Our target was a DUF4926 domain-containing protein from Undibacterium rugosum, or possibly one domain of it. The site lay mostly on its beta strands, with neighbouring loops and helical residues at the edges.

Target sequence: MIYRMQFASDVIRDGMGLELIDESNTVVAEVFRNDSTHELVFSAFTENIPFIEIEKLVSVARHDLQTFEDGTVLPMKKE

Starting nanobody, numbered sequentially rather than by an antibody scheme: QVQLQESGGGLVQPGGSLRLSCAASGRTISKVDVSWFRQAPGKEREFVATASWIGGYTFYADSVQGRFTVSRDNAKNTVYLQMNSLKPEDTAVYYCAIEAGRIGGIIDYYWGQGTQVTVSS

Computed backbone of the complex, before any changes:
Amino acid sequence: MIYRMQFASDVIRDGMGLELIDESNTVVAEVFRNDSTHELVFSAFTENIPFIEIEKLVSVARHDLQTFEDGTVLPMKKE
Amino acid sequence: QVQLQESGGGLVQPGGSLRLSCAASGRTISKVDVSWFRQAPGKEREFVATASWIGGYTFYADSVQGRFTVSRDNAKNTVYLQMNSLKPEDTAVYYCAIEAGRIGGIIDYYWGQGTQVTVSS
């Protein structure tokens, strides 16, 4: 079973997500950076996701979504 | 109406290179991801690479990581797939795709007609 990731912005939730997508093009999990609350939130949308894929997702999310749970400066948005 | 036109496929020897183009019309690509998929005979269509519109990020299938490079030219409304170190296993019809919508968390795509890449000695 092969997974991929992609970034998705969301103007309604005011933030940026990193999505985990399976071979059927189903979004199975997400780490969402809420730019209003300064939180990263993990959501799983299916069951039995291999743990290694969650490890990869959260690792990429920590590196590329940047964290501000501790009050660090928000990343600059690209126009 | 969104239309995608792939080009640049052909016959190439193992170890060779090709550059595919995906020209879009009916929608600008400046605010959408453009993805490449491929389908070998008798197999399901599989993900190859994505050129994200956000932050210049790119994602690759493990099987092509380090050999393929996806890029975009928003002024020409075009995405490219540079394929280096080609292997017979890369033989497939290559499609570009743009997200059309989502139903039940399943991503639906607009697809191009495809371009054939054949890697053979």

All structures and effects on binding were computed, not measured.

At the start, the binder's CDR2 loop set Ile54, Tyr57 and Phe59 around the target strand carrying Phe7. CDR3 made backbone hydrogen bonds to target Asn25 and Val27, while framework Phe37 and Phe47 rested against target Arg4.

## Round 1: positions 102 and 106

Together, p.Arg102Leu and p.Ile106Thr were expected to weaken the complex. Leucine gave up the salt bridge to target Glu19, while threonine replaced packing against target Thr26 with a hydrogen bond and touched target Asn25. The lost charge pair was a plausible cause, although contacts also shifted in CDR1 and CDR2.

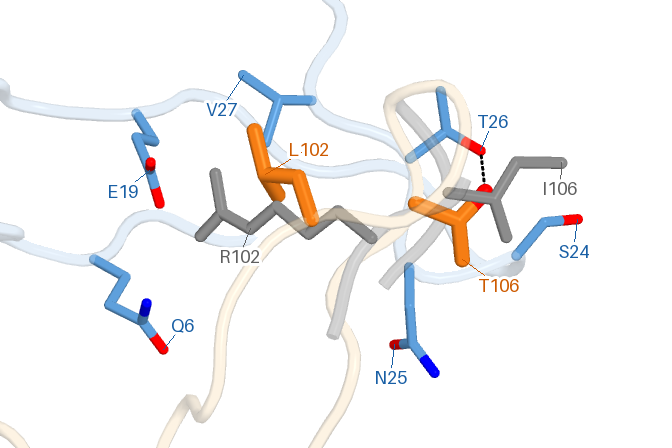
Here are p.Arg102Leu and p.Ile106Thr near target Glu19 and Thr26, with old side chains gray, new ones orange and target residues blue. Throughout, dashed lines are the polar contacts of just the one model drawn; a bond that most other predictions lack is treated as absent in the text.

## Round 2: positions 55 and 59

The mutations were p.Gly55Val and p.Phe59Ala, and the predicted outcome was a steep decline. Binder Gly55 had made no stable contact, but Phe59 had covered target Met5, Gln6, Phe7 and Leu18. Alanine could hardly fill that space, though the variant could not be placed reliably enough to check.

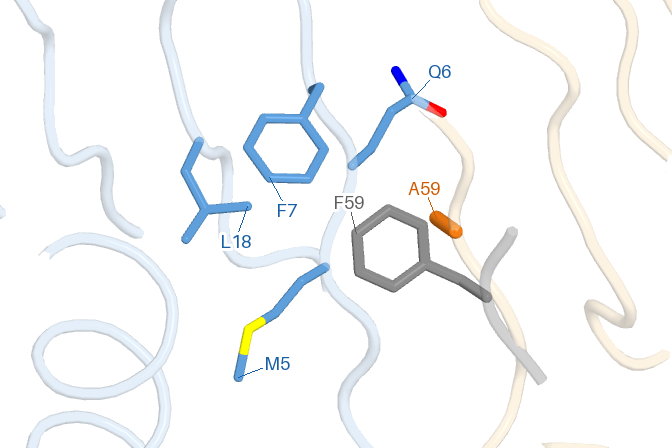
This view shows p.Phe59Ala beside target Met5, Gln6, Phe7 and Leu18.

## Round 3: positions 57 and 59

Now, with p.Tyr57Leu and p.Phe59Glu, modelled binding got much worse. Both original rings had leaned on target Phe7. The new arrangement was uncertain, but removing them and bringing a charge to a largely hydrophobic patch was probably costly.

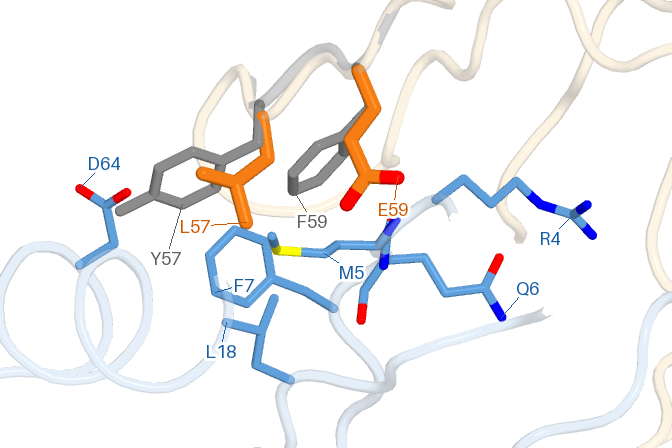
Laid onto the parent's pose, p.Tyr57Leu and p.Phe59Glu appear near target Phe7, Leu18 and Asp64.

## Round 4: positions 105 and 107

Note that p.Gly105Thr with p.Ile107Phe was expected to weaken the complex greatly. In the parent, our best design so far, these positions bonded through their backbones to target Val27 and Asn25. Branching or bulk may have disturbed that pairing, but no dependable structure emerged.

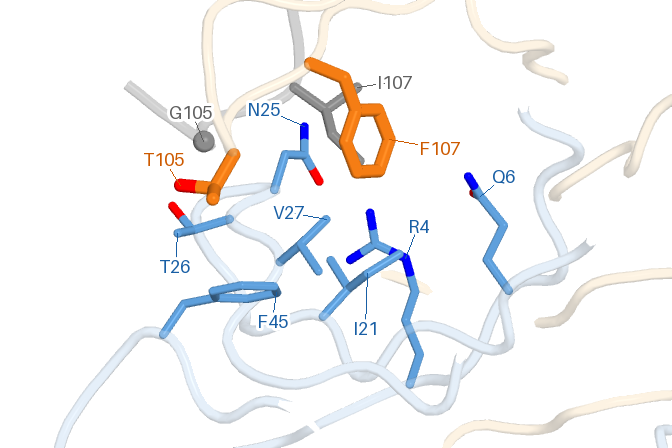
We see p.Gly105Thr and p.Ile107Phe with target Ile21, Asn25 and Val27.

## Round 5: positions 59 and 106

Next came p.Phe59Tyr and p.Ile106Ser, and the computed result was a large decline. Tyrosine added a hydroxyl to the ring beside target Leu18, and serine shrank the side chain that had met target Thr26. With the variant's placement unresolved, either could have been responsible.

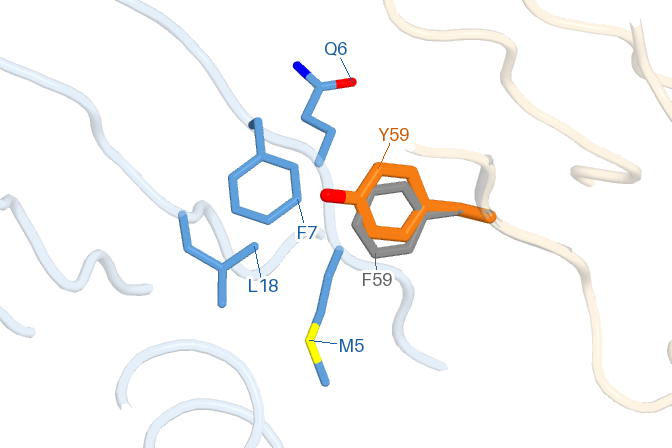
Overlaid on the parent's pose, p.Phe59Tyr is shown with target Met5, Phe7 and Leu18.

## Round 6: positions 33 and 57

When it came to p.Asp33Asn and p.Tyr57Arg, predicted binding got better. In CDR1, aspartate had only grazed the target, whereas asparagine hydrogen-bonded to the backbone of target Phe7. Arginine kept tyrosine's contact with that residue and added a salt bridge to target Asp64. Either gain could have helped, and both mutations entered the parent.

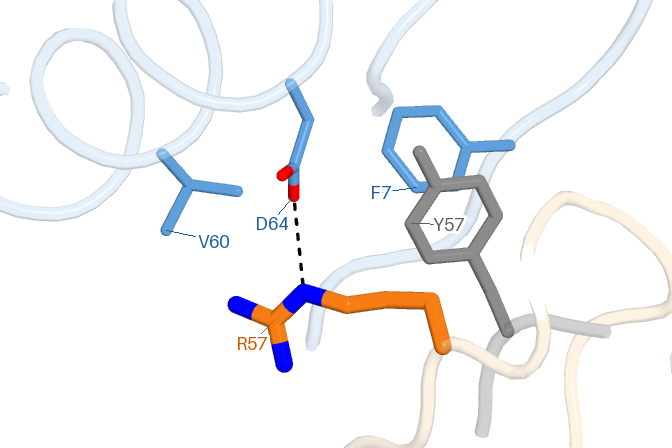
Target Phe7, Val60 and Asp64 are drawn around p.Tyr57Arg.

## Round 7: positions 33 and 59

The pair p.Asn33Val and p.Phe59Leu was expected to weaken the complex severely. Valine's side chain could not hydrogen-bond to target Phe7, and leucine lacked the flat ring that had lain along that strand. Both explanations remained tentative, since the binder found no convincing position.

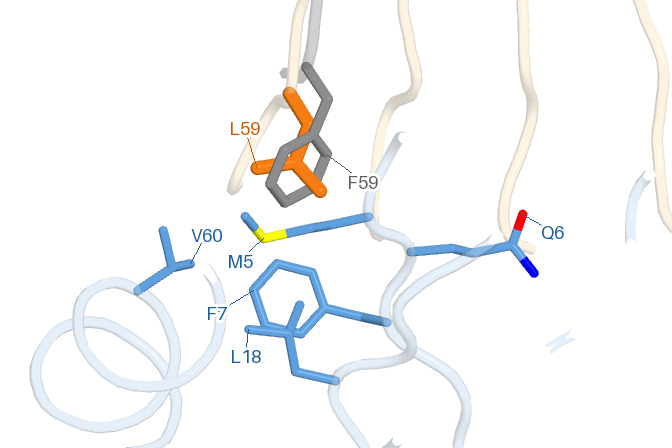
Here p.Phe59Leu appears among target Met5, Phe7, Leu18 and Val60.

## Round 8: position 105

A single mutation was made, p.Gly105Arg, and the predicted outcome was an improvement. The backbone bond to target Val27 survived, and the new side chain lay against target Val27 and Phe45, suggesting that arginine's long stem covered hydrophobic surface. Binder Asp62 also gained a salt bridge to target Lys56. This became the parent.

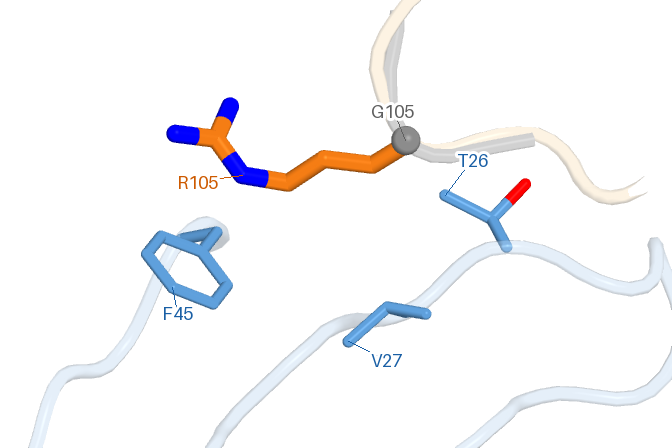
This view shows p.Gly105Arg beside target Thr26, Val27 and Phe45.

## Round 9: positions 52 and 54

Now, with p.Ser52Asn and p.Ile54Trp, modelled binding got better. Serine had scarcely reached target Phe7, but asparagine pressed against it and hydrogen-bonded to its backbone. Isoleucine had touched only target Met16, whereas tryptophan's broad ring also reached target Phe7 and Leu65. Together these gains apparently outweighed losing binder Asp62's salt bridge, and both mutations were carried forward.

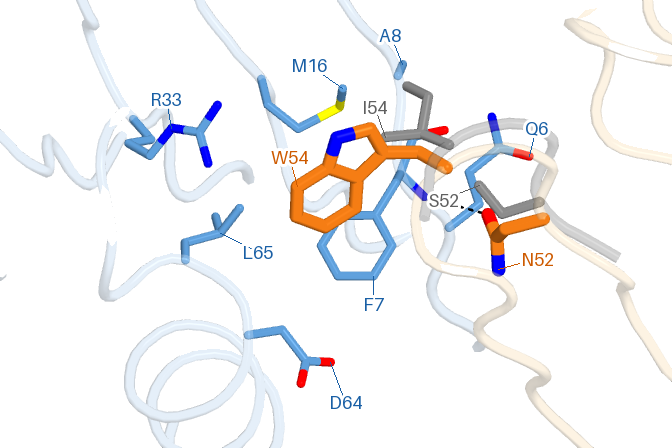
We see p.Ser52Asn and p.Ile54Trp with target Phe7, Met16 and Leu65.

## Round 10: positions 33 and 105

The reversions p.Asn33Asp and p.Arg105Gly were expected to weaken the complex greatly. Aspartate lost the hydrogen bonds to target Gln6 and Phe7, plausibly because it lacks asparagine's donor group. Glycine kept its backbone bond but surrendered the packing against target Val27 and Phe45.

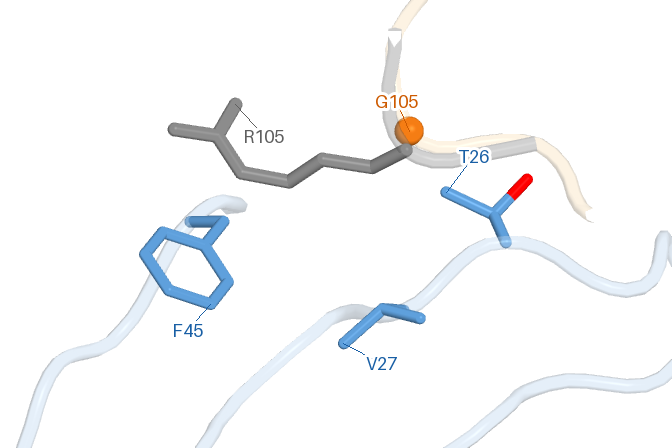
Target Thr26, Val27 and Phe45 are drawn around p.Arg105Gly.

## Round 11: positions 52 and 102

The binder received p.Asn52Ser and p.Arg102Met, and the computed outcome was a sharp decline. Serine seemed too short to hold target Phe7, and neutral methionine lost the salt bridge to target Glu19. New contacts elsewhere, with target Gln6 and Ser9, did not compensate.

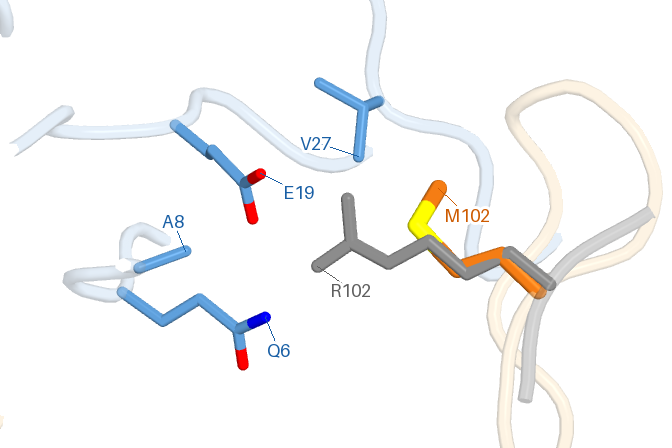
Here p.Arg102Met appears near target Glu19 and Val27.

## Round 12: positions 52 and 106

As for p.Asn52Phe and p.Ile106Gln, predicted binding got much worse. Phenylalanine still touched target Phe7 but could not bond to its backbone. Glutamine exchanged packing for hydrogen bonds to target Ser24 and Thr26, and binder Phe59 lost contact with target Val60. Perhaps each position had received the chemistry better suited to the other.

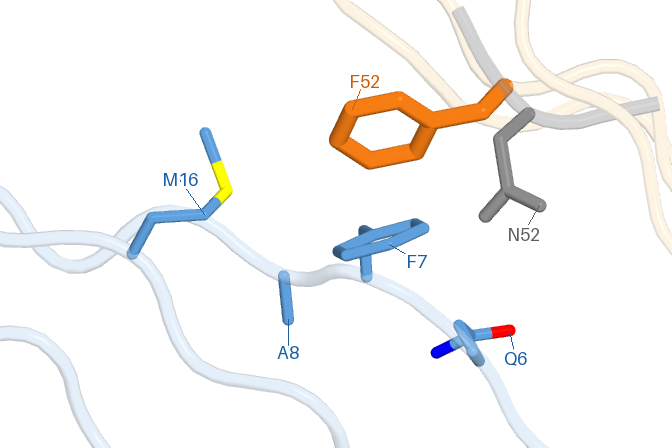
This view shows p.Asn52Phe beside target Gln6, Phe7 and Met16.

## Round 13: positions 57 and 107

Together, p.Arg57Asn and p.Ile107Val were expected to weaken the complex. The salt bridge to target Asp64 became a hydrogen bond. Valine, one carbon smaller, kept the backbone bond to target Asn25 but no longer nestled against target Ile21 and Val27, and binder Ile106 left target Thr26. Charge and packing may both have mattered.

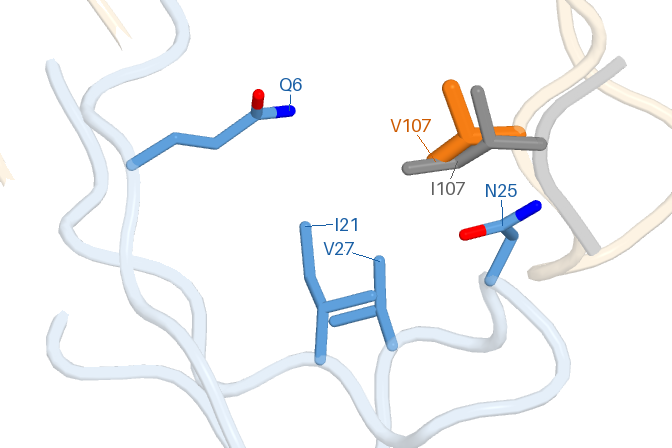
We see p.Ile107Val with target Ile21, Asn25 and Val27.

## Round 14: positions 33 and 57

The mutations were p.Asn33Asp and p.Arg57Gly, and the modelled result was a large decline. Aspartate again forfeited both hydrogen bonds, while glycine had no side chain to offer target Phe7 or Asp64. Those losses presumably outweighed a new contact between binder Trp54 and target Gln66.

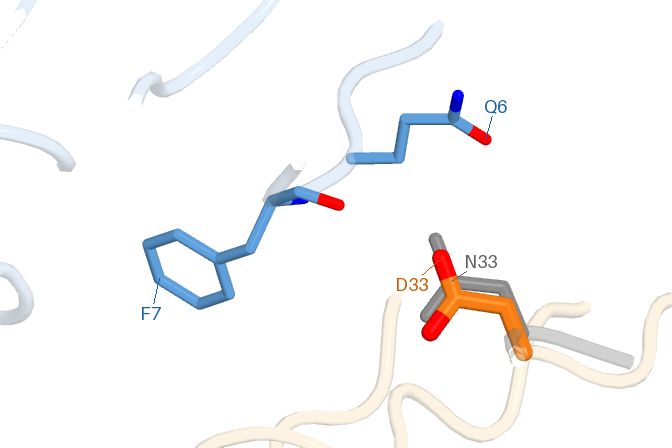
Target Gln6 and Phe7 are drawn beside p.Asn33Asp.

## Round 15: positions 54 and 105

Now, with p.Trp54Ile and p.Arg105Gly, predicted binding got far worse. Isoleucine retained target Met16 but missed Phe7 and Leu65, and glycine kept only its backbone bond to target Val27. Two hydrophobic patches were probably left less covered.

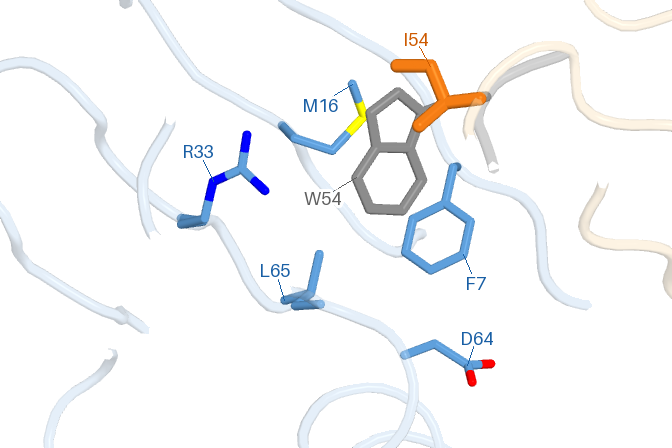
Here p.Trp54Ile appears among target Phe7, Met16 and Leu65.

## Round 16: positions 54 and 102

Note that p.Trp54Leu with p.Arg102Val was expected to weaken the complex severely. Leucine, like isoleucine, reached only target Met16, suggesting that size mattered alongside hydrophobicity. Valine also lost the salt bridge to target Glu19, so the cost could not be apportioned.

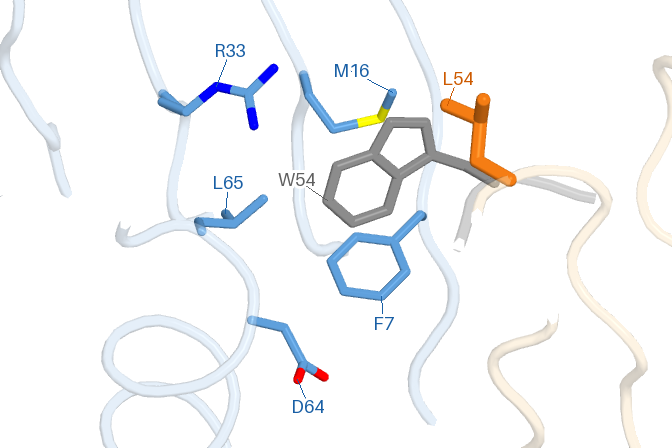
This view shows p.Trp54Leu beside target Phe7, Met16 and Leu65.

## Round 17: position 105

One mutation was made, p.Arg105His, and the predicted outcome was essentially no change. Histidine preserved the backbone bond to target Val27 and the packing against Val27 and Phe45, suggesting that coverage counted for more than a full positive charge. The parent kept arginine.

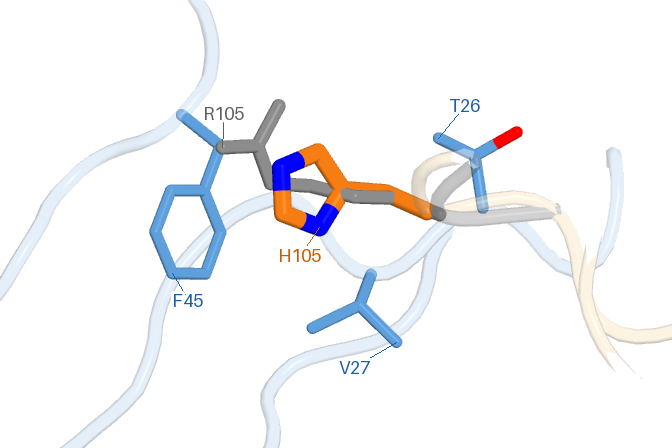
We see p.Arg105His with target Thr26, Val27 and Phe45.

## What this target wanted

The best design came from round 9 and was predicted to bind far better than the start. It carried p.Asp33Asn, p.Ser52Asn, p.Ile54Trp, p.Tyr57Arg and p.Gly105Arg, and its interface was modelled with confidence.

Final sequence: QVQLQESGGGLVQPGGSLRLSCAASGRTISKVNVSWFRQAPGKEREFVATANWWGGRTFYADSVQGRFTVSRDNAKNTVYLQMNSLKPEDTAVYYCAIEAGRIGRIIDYYWGQGTQVTVSS

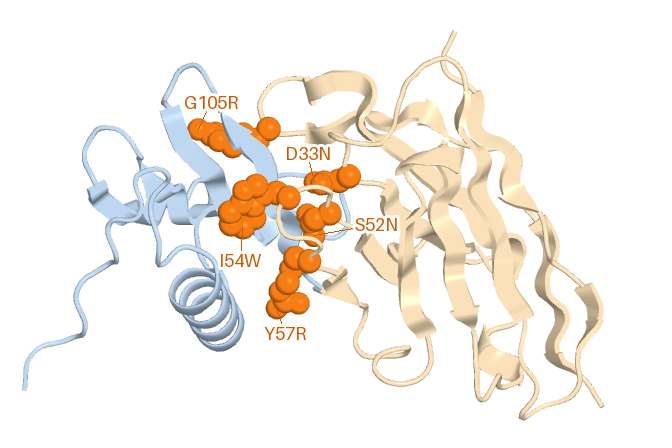
The whole final complex shows the target in pale blue and the binder in pale orange, with side chains that differ from the start as orange spheres.

The predictions favored surrounding target Phe7, with asparagines at binder positions 33 and 52 bonding to its backbone, and tryptophan at 54 and phenylalanine at 59 packed against it. They favored binder arginines at 57 and 102, opposite target Asp64 and Glu19. Along CDR3, they favored backbone pairing with target Asn25 and Val27, supported by isoleucines at 106 and 107 and by arginine or histidine at 105.

Only position 105 was mutated alone, so the other preferences were inferred from pairs. With that caution, the predictions argued against replacing binder Phe59, removing either salt bridge, shrinking the side chains at 54, 105 or 107, or trading packing at 106 for polar contacts.